The target is a C2 domain-containing protein from Triplophysa.

Target sequence: MAFLYDVRLAFLVMLMLAQHLELTSAGVRVTGLRAENLSGADPSGNQADAYVKVNCNGVFRSMTEHRTDTDDPQWSAEFIIKNCEVGDTLALEVWDKDLIFDDHLYTCIIELKSGSYRITCPNKYYGTLYFDYIMF

Starting minibinder sequence: VSERERIIEKMERAAYLFSIYFAMKQKKRKQMRDLADYVTKKEENGDYDGEDEDDKEFKRLANQARYLKKILTSLYFLYQALAAQL

Here is the predicted structure of the unmutated complex.
Amino acid sequence: MAFLYDVRLAFLVMLMLAQHLELTSAGVRVTGLRAENLSGADPSGNQADAYVKVNCNGVFRSMTEHRTDTDDPQWSAEFIIKNCEVGDTLALEVWDKDLIFDDHLYTCIIELKSGSYRITCPNKYYGTLYFDYIMF
Amino acid sequence: VSERERIIEKMERAAYLFSIYFAMKQKKRKQMRDLADYVTKKEENGDYDGEDEDDKEFKRLANQARYLKKILTSLYFLYQALAAQL
């Protein structure tokens, strides 16, 4: 039985290898994005219109929708970030949306570890960011 | 000098001033982030005992940044209003 008769098998093996390569791509899933007291020390009284930018190794990957007029936002956005692996740096930048130019409040920086984690990222003046991540 | 040329000159001055005040605001924002990071790390280590002075400095920087933001907003809308006359 020559390999010529097994063209269907060869094609299926190629598809399985392609799927396996895609399935073996390392990545991180980020969920449960929320924050508390984002401008609690700011006496001006304006609430944030906050959103989060997610970077891996200094490269922008995704961002949330903004949440209007709240210092305690919860974001519905969830991210699957491929090619962001154990040992890589995940940086979540908290931003306040403005009419002209947005303001960077602070950045939560973590080194990704194998497994599943719940992260608390405090800041004295800009509040606390919470999120979950799982490596795959 | 035509009216169009006068409007363009005013727009150029507004853009120039905007660039200067924007750089000043970004400097204040960076100082605020750096102070916040510093205090956060000190508190995590149990070493922090300068809370009142750092809080005053952060509020001072925040007030300056808000004032600069008001100037920038005014320059932005002035530029847009001038552009609409062309």

All structures and binding effects described here are computed predictions, not experimental measurements.

## Step 1: F22Y and M32D

Both mutations fall in the binder's first helix, where Phe22 rests against the target's Phe101 and Met32 grazes its Tyr126. The variant is predicted to bind far worse, and the starting design remains the incumbent. No reliable binding mode emerges. A hydroxyl at a hydrophobic contact or a new charge near an aromatic ring could each be costly.

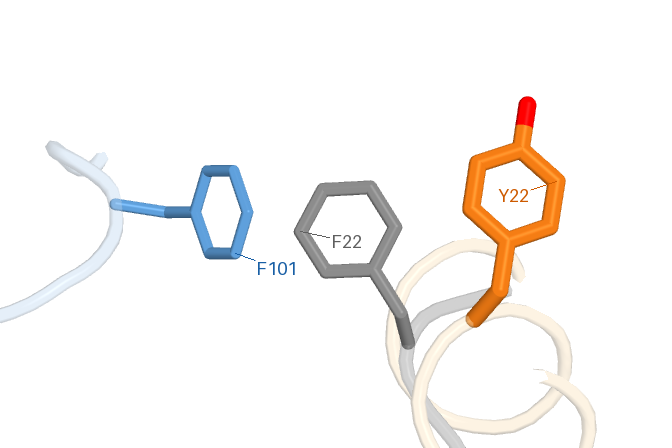
F22Y, overlaid on the earlier pose beside target Phe101, with the old side chain gray, the new one orange and the target blue. These views use one predicted model apiece and draw its polar contacts as dashes; the text follows the consensus of the predictions, so the two can differ.

## Step 2: A36G and V39A

Two side chains in the first helix shrink: Ala36, which lies against target Tyr125 and Tyr126, and Val39, which contacts target Lys124 and Tyr125. Predicted affinity is higher, and the variant becomes the incumbent.

Ala39 keeps both partners, while Gly36 only brushes target residues 123 to 125. Binder Asp37 loses its hydrogen bond to target Asn123, and binder Arg66 leaves target Ser44. The contacts do not explain the gain, though less bulk may let the helix settle more comfortably against this loop.

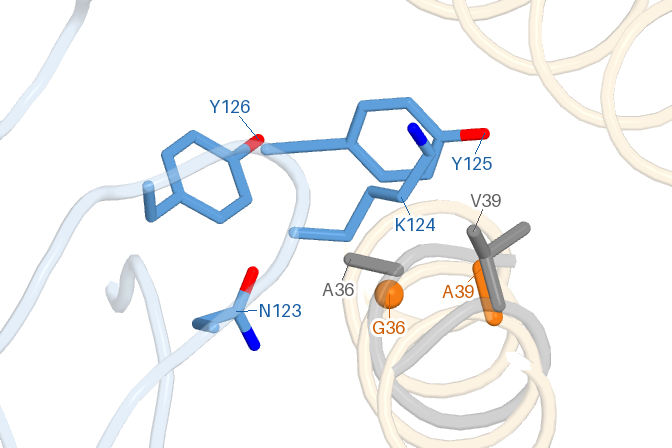
A36G and V39A with target Asn123, Lys124, Tyr125 and Tyr126.

## Step 3: R33V and L72I

Binder Arg33 hydrogen-bonds to target His104, including its backbone, and lies along His104 and Leu105. Leu72, in the second helix, touches target Phe101. Together the mutations are predicted to be harmful, so the incumbent stays.

Val33 still touches His104 but cannot hydrogen-bond through its side chain, and Ile72 has no lasting contact. Binder Arg29 picks up hydrogen bonds to the His104 backbone and target Tyr126, and binder Tyr48 meets target Lys124, apparently without making up the loss.

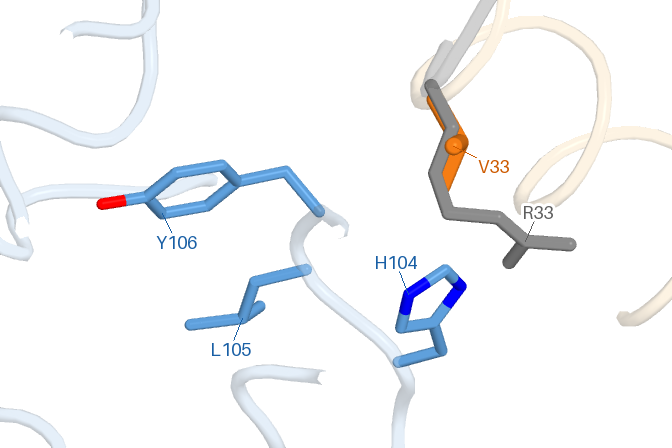
R33V with target His104, Leu105 and Tyr106.

## Step 4: R66A and T73L

In the binder's second helix, Arg66 skims target Pro43 and Thr73 sits against target Ile100. Predicted affinity is essentially unchanged, and neither mutation is kept. Ala66 loses touch with the target, while Leu73 retains Ile100. The arginine contact seems dispensable in this design, and a larger hydrophobic group at 73 brings no evident benefit.

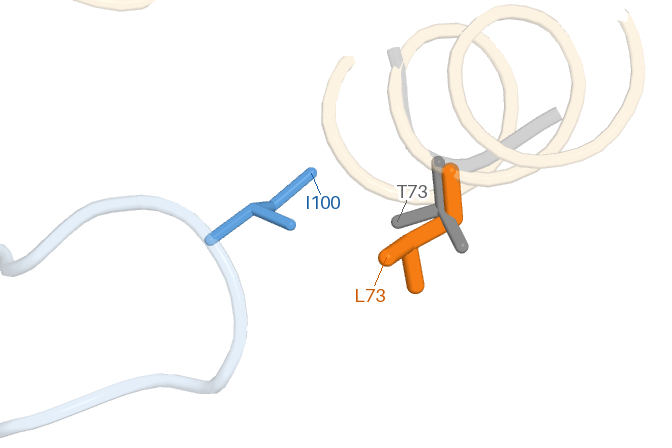
T73L with target Ile100.

## Step 5: F22V and F58I

Two binder phenylalanines become aliphatic: Phe22, the partner of target Phe101, and Phe58, which nestles among target Ala41, Tyr125 and Tyr126. This design is far inferior by the score and is dropped. It cannot be placed on the target with confidence. Short, branched side chains probably cannot replace the broad ring surfaces, although either loss could dominate.

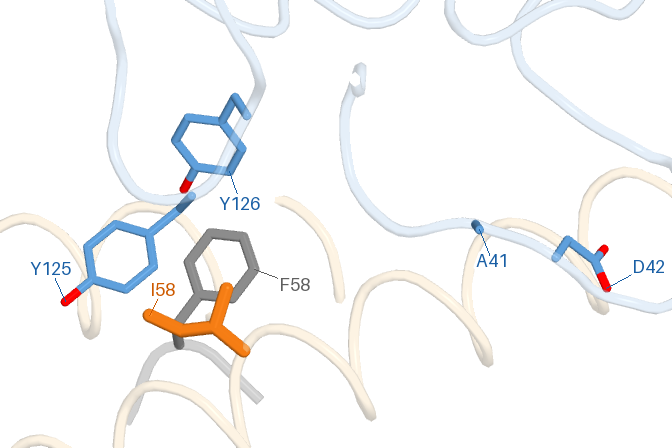
F58I with target Ala41, Asp42, Tyr125 and Tyr126.

## Step 6: R29E and E44R

These mutations reverse two charges in the first helix. Arg29 forms a salt bridge with target Asp103, and Glu44 lightly touches target Pro122. The variant is predicted to bind worse, leaving the incumbent in place.

Glu29 now puts a negative charge close to Asp103, and repulsion is the likeliest cause. Arg44 makes no stable contact. A new salt bridge from binder Lys69 to Asp103 does not appear to compensate.

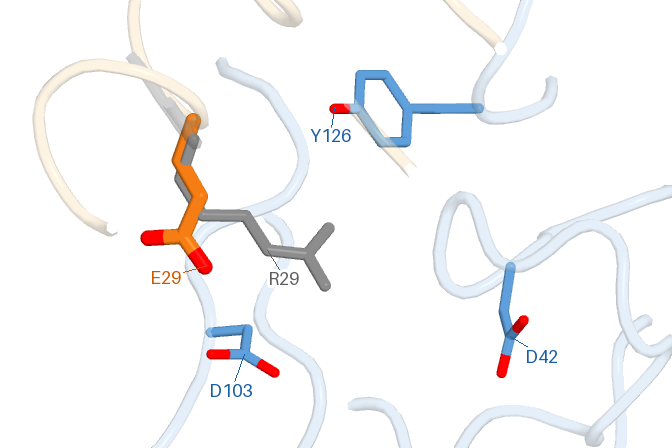
R29E with target Asp42, Asp103 and Tyr126.

## Step 7: L35V and E43M

Binder Leu35 is at the fringe of target Tyr125, while Glu43 lies along target Lys124 and pairs with its charge. The mutations are predicted to be harmless but offer no gain, and are not carried forward.

Val35 remains a marginal contact. Met43 gives up the salt bridge yet still rests on Lys124, which gains a salt bridge from binder Asp55 and a contact from binder Tyr48. A long side chain at 43 may suffice when a neighbor supplies the charge.

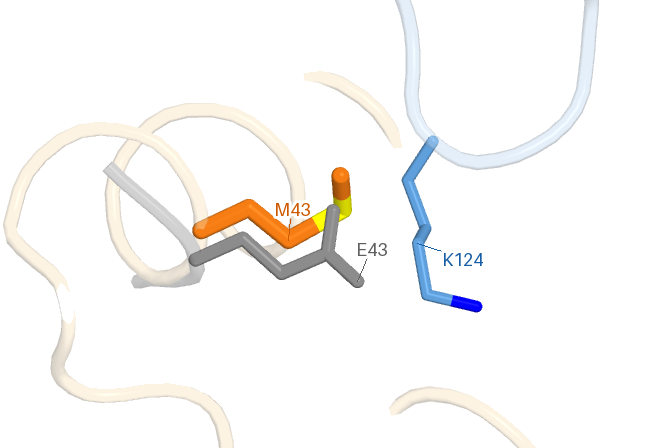
E43M with target Lys124.

## Step 8: R33S and L72M

The binder again gives up Arg33, with its hold on target His104 and Leu105, and Leu72, which meets target Phe101. Predicted affinity is much lower, and the incumbent stands.

Ser33 scarcely reaches His104 and Leu105, and Met72 only grazes target Ile100. As in step 3, both the arginine's hydrogen bonds and the leucine's Phe101 contact disappear, so their shares of the loss cannot be separated.

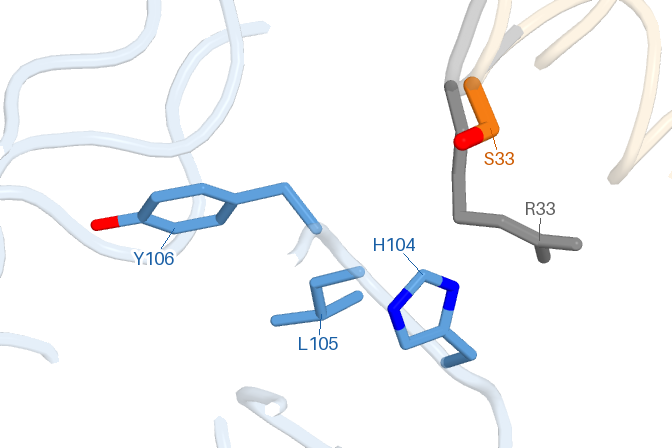
R33S with target His104, Leu105 and Tyr106.

## Step 9: L35M and E43T

Binder Leu35 has only a slight contact with target Tyr125, whereas Glu43 is salt-bridged to target Lys124. This pair is predicted to be very harmful and is discarded.

The model finds no convincing pose. Since step 7 tolerates an uncharged residue at 43, the missing charge alone is an unlikely explanation. Threonine is shorter than methionine and less suited to a helix, but Met35 could also be responsible.

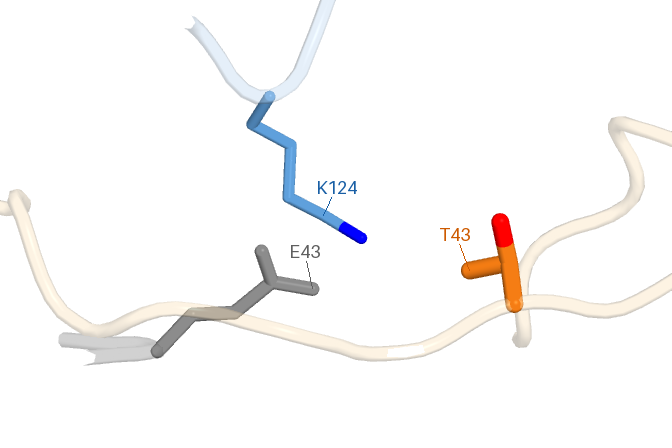
E43T, overlaid on the earlier pose, with target Lys124.

## Step 10: T40F and F58I

Binder Thr40 fits against target Pro122 and Asn123 and hydrogen-bonds to the backbone of Lys124. On the other helix, Phe58 contacts target Ala41, Tyr125 and Tyr126. The variant is predicted to bind much worse and is set aside.

Its placement is uncertain. Phenylalanine at 40 adds bulk and cannot make the side-chain hydrogen bond, while isoleucine at 58 removes a ring, so both may weaken the grip on the same target loop.

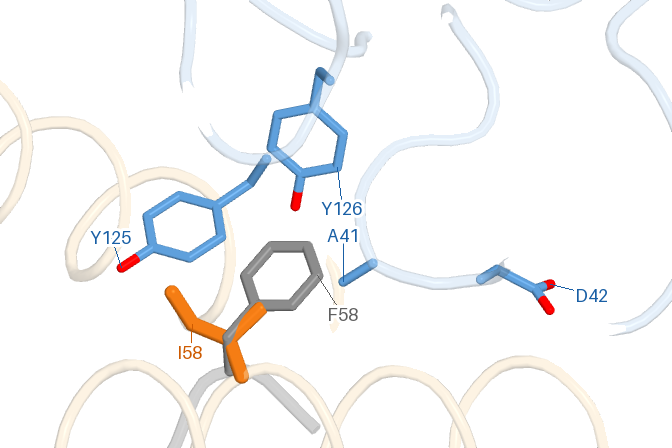
F58I with target Ala41, Asp42, Tyr125 and Tyr126.

## Step 11: F18Y and T40D

In the first helix, Phe18 leans on target Phe101 and Thr40 bonds to the target's Lys124 backbone. By the score, the result is far inferior to the incumbent, which is retained. No dependable pose is found. Aspartate lacks threonine's hydroxyl donor and methyl group, and Tyr18 adds polarity at a hydrophobic site; either could matter.

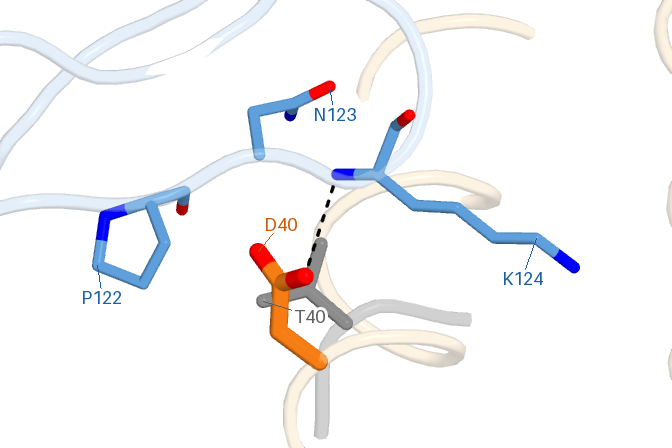
T40D with target Pro122, Asn123 and Lys124.

## Step 12: T40E and E43Q

Both binder residues engage target Lys124, Thr40 through its backbone and Glu43 through its charged side chain. Predicted affinity falls sharply, and the mutations are not adopted.

The complex is again poorly defined. Gln43 keeps the length of glutamate, and the salt bridge was expendable in step 7, so suspicion falls more on Glu40, though nothing isolates it.

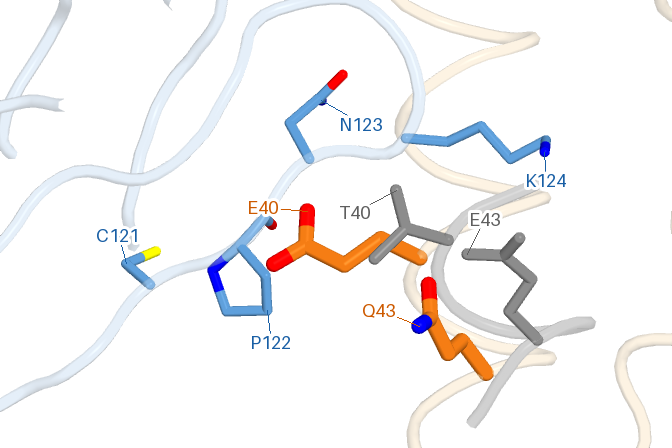
T40E and E43Q, overlaid on the earlier pose, with target Cys121, Pro122, Asn123 and Lys124.

## Step 13: T40S and F58L

These are conservative changes to binder Thr40, beside target Pro122 to Lys124, and Phe58, beside target Ala41, Tyr125 and Tyr126. The design is predicted to bind far worse, so the incumbent continues.

No trustworthy pose results, although serine keeps a hydroxyl and leucine remains hydrophobic. Exact shape may therefore count here: the threonine's methyl group, the flat ring, or both.

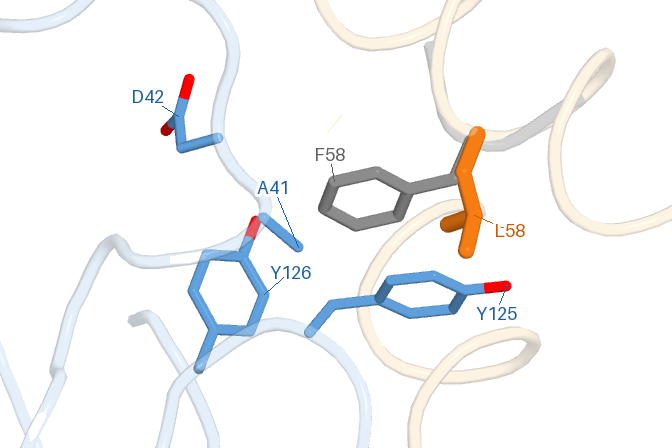
F58L, overlaid on the earlier pose, with target Ala41, Asp42, Tyr125 and Tyr126.

## Step 14: G36A and D52E

Binder Gly36, which brushes target Asn123 to Tyr125, reverts to alanine, and Asp52, which has no consistent target contact, lengthens. The variant is about level with the incumbent by the score and does not replace it.

Ala36 regains target Tyr125 and Tyr126, Glu52 stays unengaged, and binder Arg29 gains a hydrogen bond to the target's His104 backbone. With either small residue apparently acceptable at 36, the gain in step 2 may owe more to V39A.

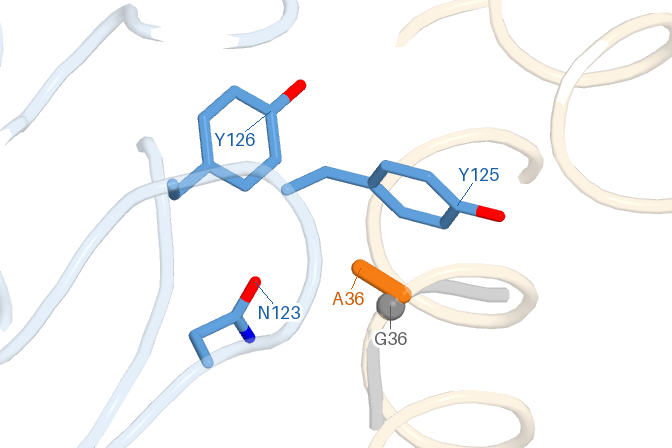
G36A with target Asn123, Tyr125 and Tyr126.

## Step 15: A39D and F77I

Binder Ala39 is tucked against target Lys124 and Tyr125, while Phe77 has no persistent contact in the incumbent. The changes are predicted to be severely harmful and are left behind.

Neither new residue holds the target. Binder Thr40 loses target Asn123 and its hydrogen bond to Lys124, and binder Glu43 no longer lies along that lysine. Instead, the binder's Gly36 backbone bonds to Asn123 and Lys124, and its Tyr38 meets target Pro122. A carboxylate at the snug position 39 probably forces this shift, despite the lysine nearby.

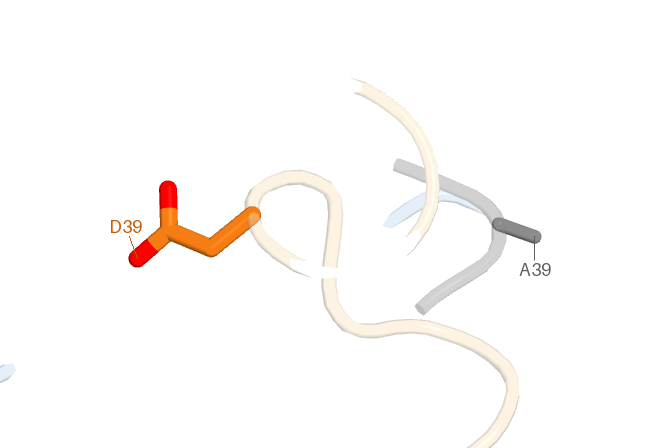
A39D, with the old binder overlaid on the new pose and no target residue near enough to draw.

## Step 16: R29M and D54T

Binder Arg29 lies against target Asp103 and forms a salt bridge with it, and the backbone of binder Asp54 hydrogen-bonds to target Tyr125. This variant is predicted to bind better and takes over as the incumbent.

Met29 contacts target Ala41 as well as Asp103, Thr54 only skims Tyr125, and binder Asp55 gains a salt bridge with target Lys124. The bridge from position 29 thus looks unnecessary: methionine offers nonpolar contact without the repulsion inferred for glutamate. Removing the charge at 54 may also contribute.

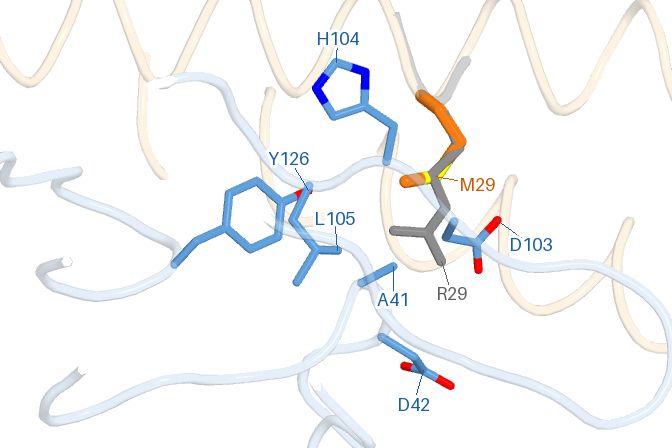
R29M with target Ala41, Asp42, Asp103, His104, Leu105 and Tyr126.

## Step 17: D52E and L78R

Neither Asp52 nor Leu78, both in the binder's second helix, makes a sustained target contact. Predicted affinity hardly moves, and the incumbent is kept. Glu52 and Arg78 also stay clear of the target, which probably explains the tolerance.

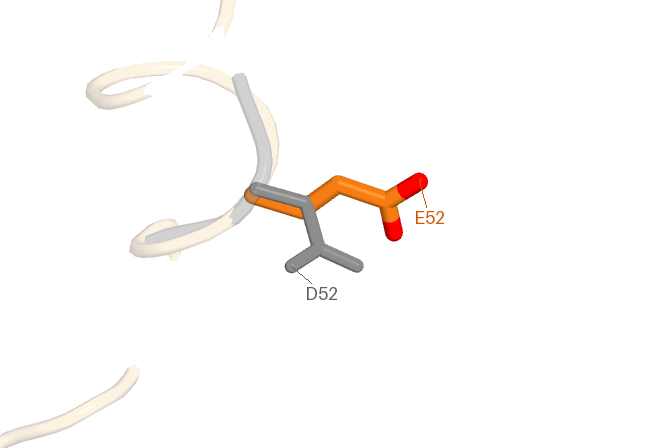
D52E, with no target residue near enough to draw.

## The final design

The best design comes from step 16 and carries R29M, A36G, V39A and D54T. It is predicted to bind far better than the start, with a confidently modelled interface.

Final sequence: VSERERIIEKMERAAYLFSIYFAMKQKKMKQMRDLGDYATKKEENGDYDGEDETDKEFKRLANQARYLKKILTSLYFLYQALAAQL

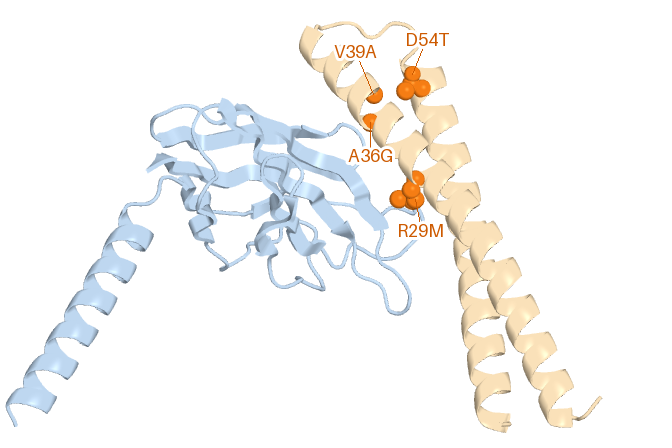
The final complex, with the target pale blue, the binder pale orange and the side chains that differ from the start as orange spheres.

## What the predictions favor

Around the target's Ile100 and Phe101, the predictions favor a largely hydrophobic surface. Binder Phe18, Phe22 and Leu72 cover Phe101, while Thr73 and Tyr76 meet Ile100. Nearby, binder Lys25, Arg66 and Lys69 pair with target Asp103, Asp42 and Asp98, respectively, though Arg66 was dispensable earlier. Position 29 suits methionine, and Arg33 supplies the reach to hydrogen-bond to the target's His104 backbone.

The target's stretch from Pro122 to Tyr126 appears to demand a close fit: glycine or alanine at binder position 36, alanine at 39, threonine at 40, a long side chain at 43 and phenylalanine at 58. Binder Glu43, Glu51 and Asp55 complement the charge of target Lys124.

The predictions argue against acidic residues at binder positions 29, 39 and 40, against shortening Arg33, and against replacing the phenylalanines at 18, 22 and 58. Because every mutation was tested with a partner, these preferences remain inferences, best supported at positions 40 and 58, where losses recur with different partners.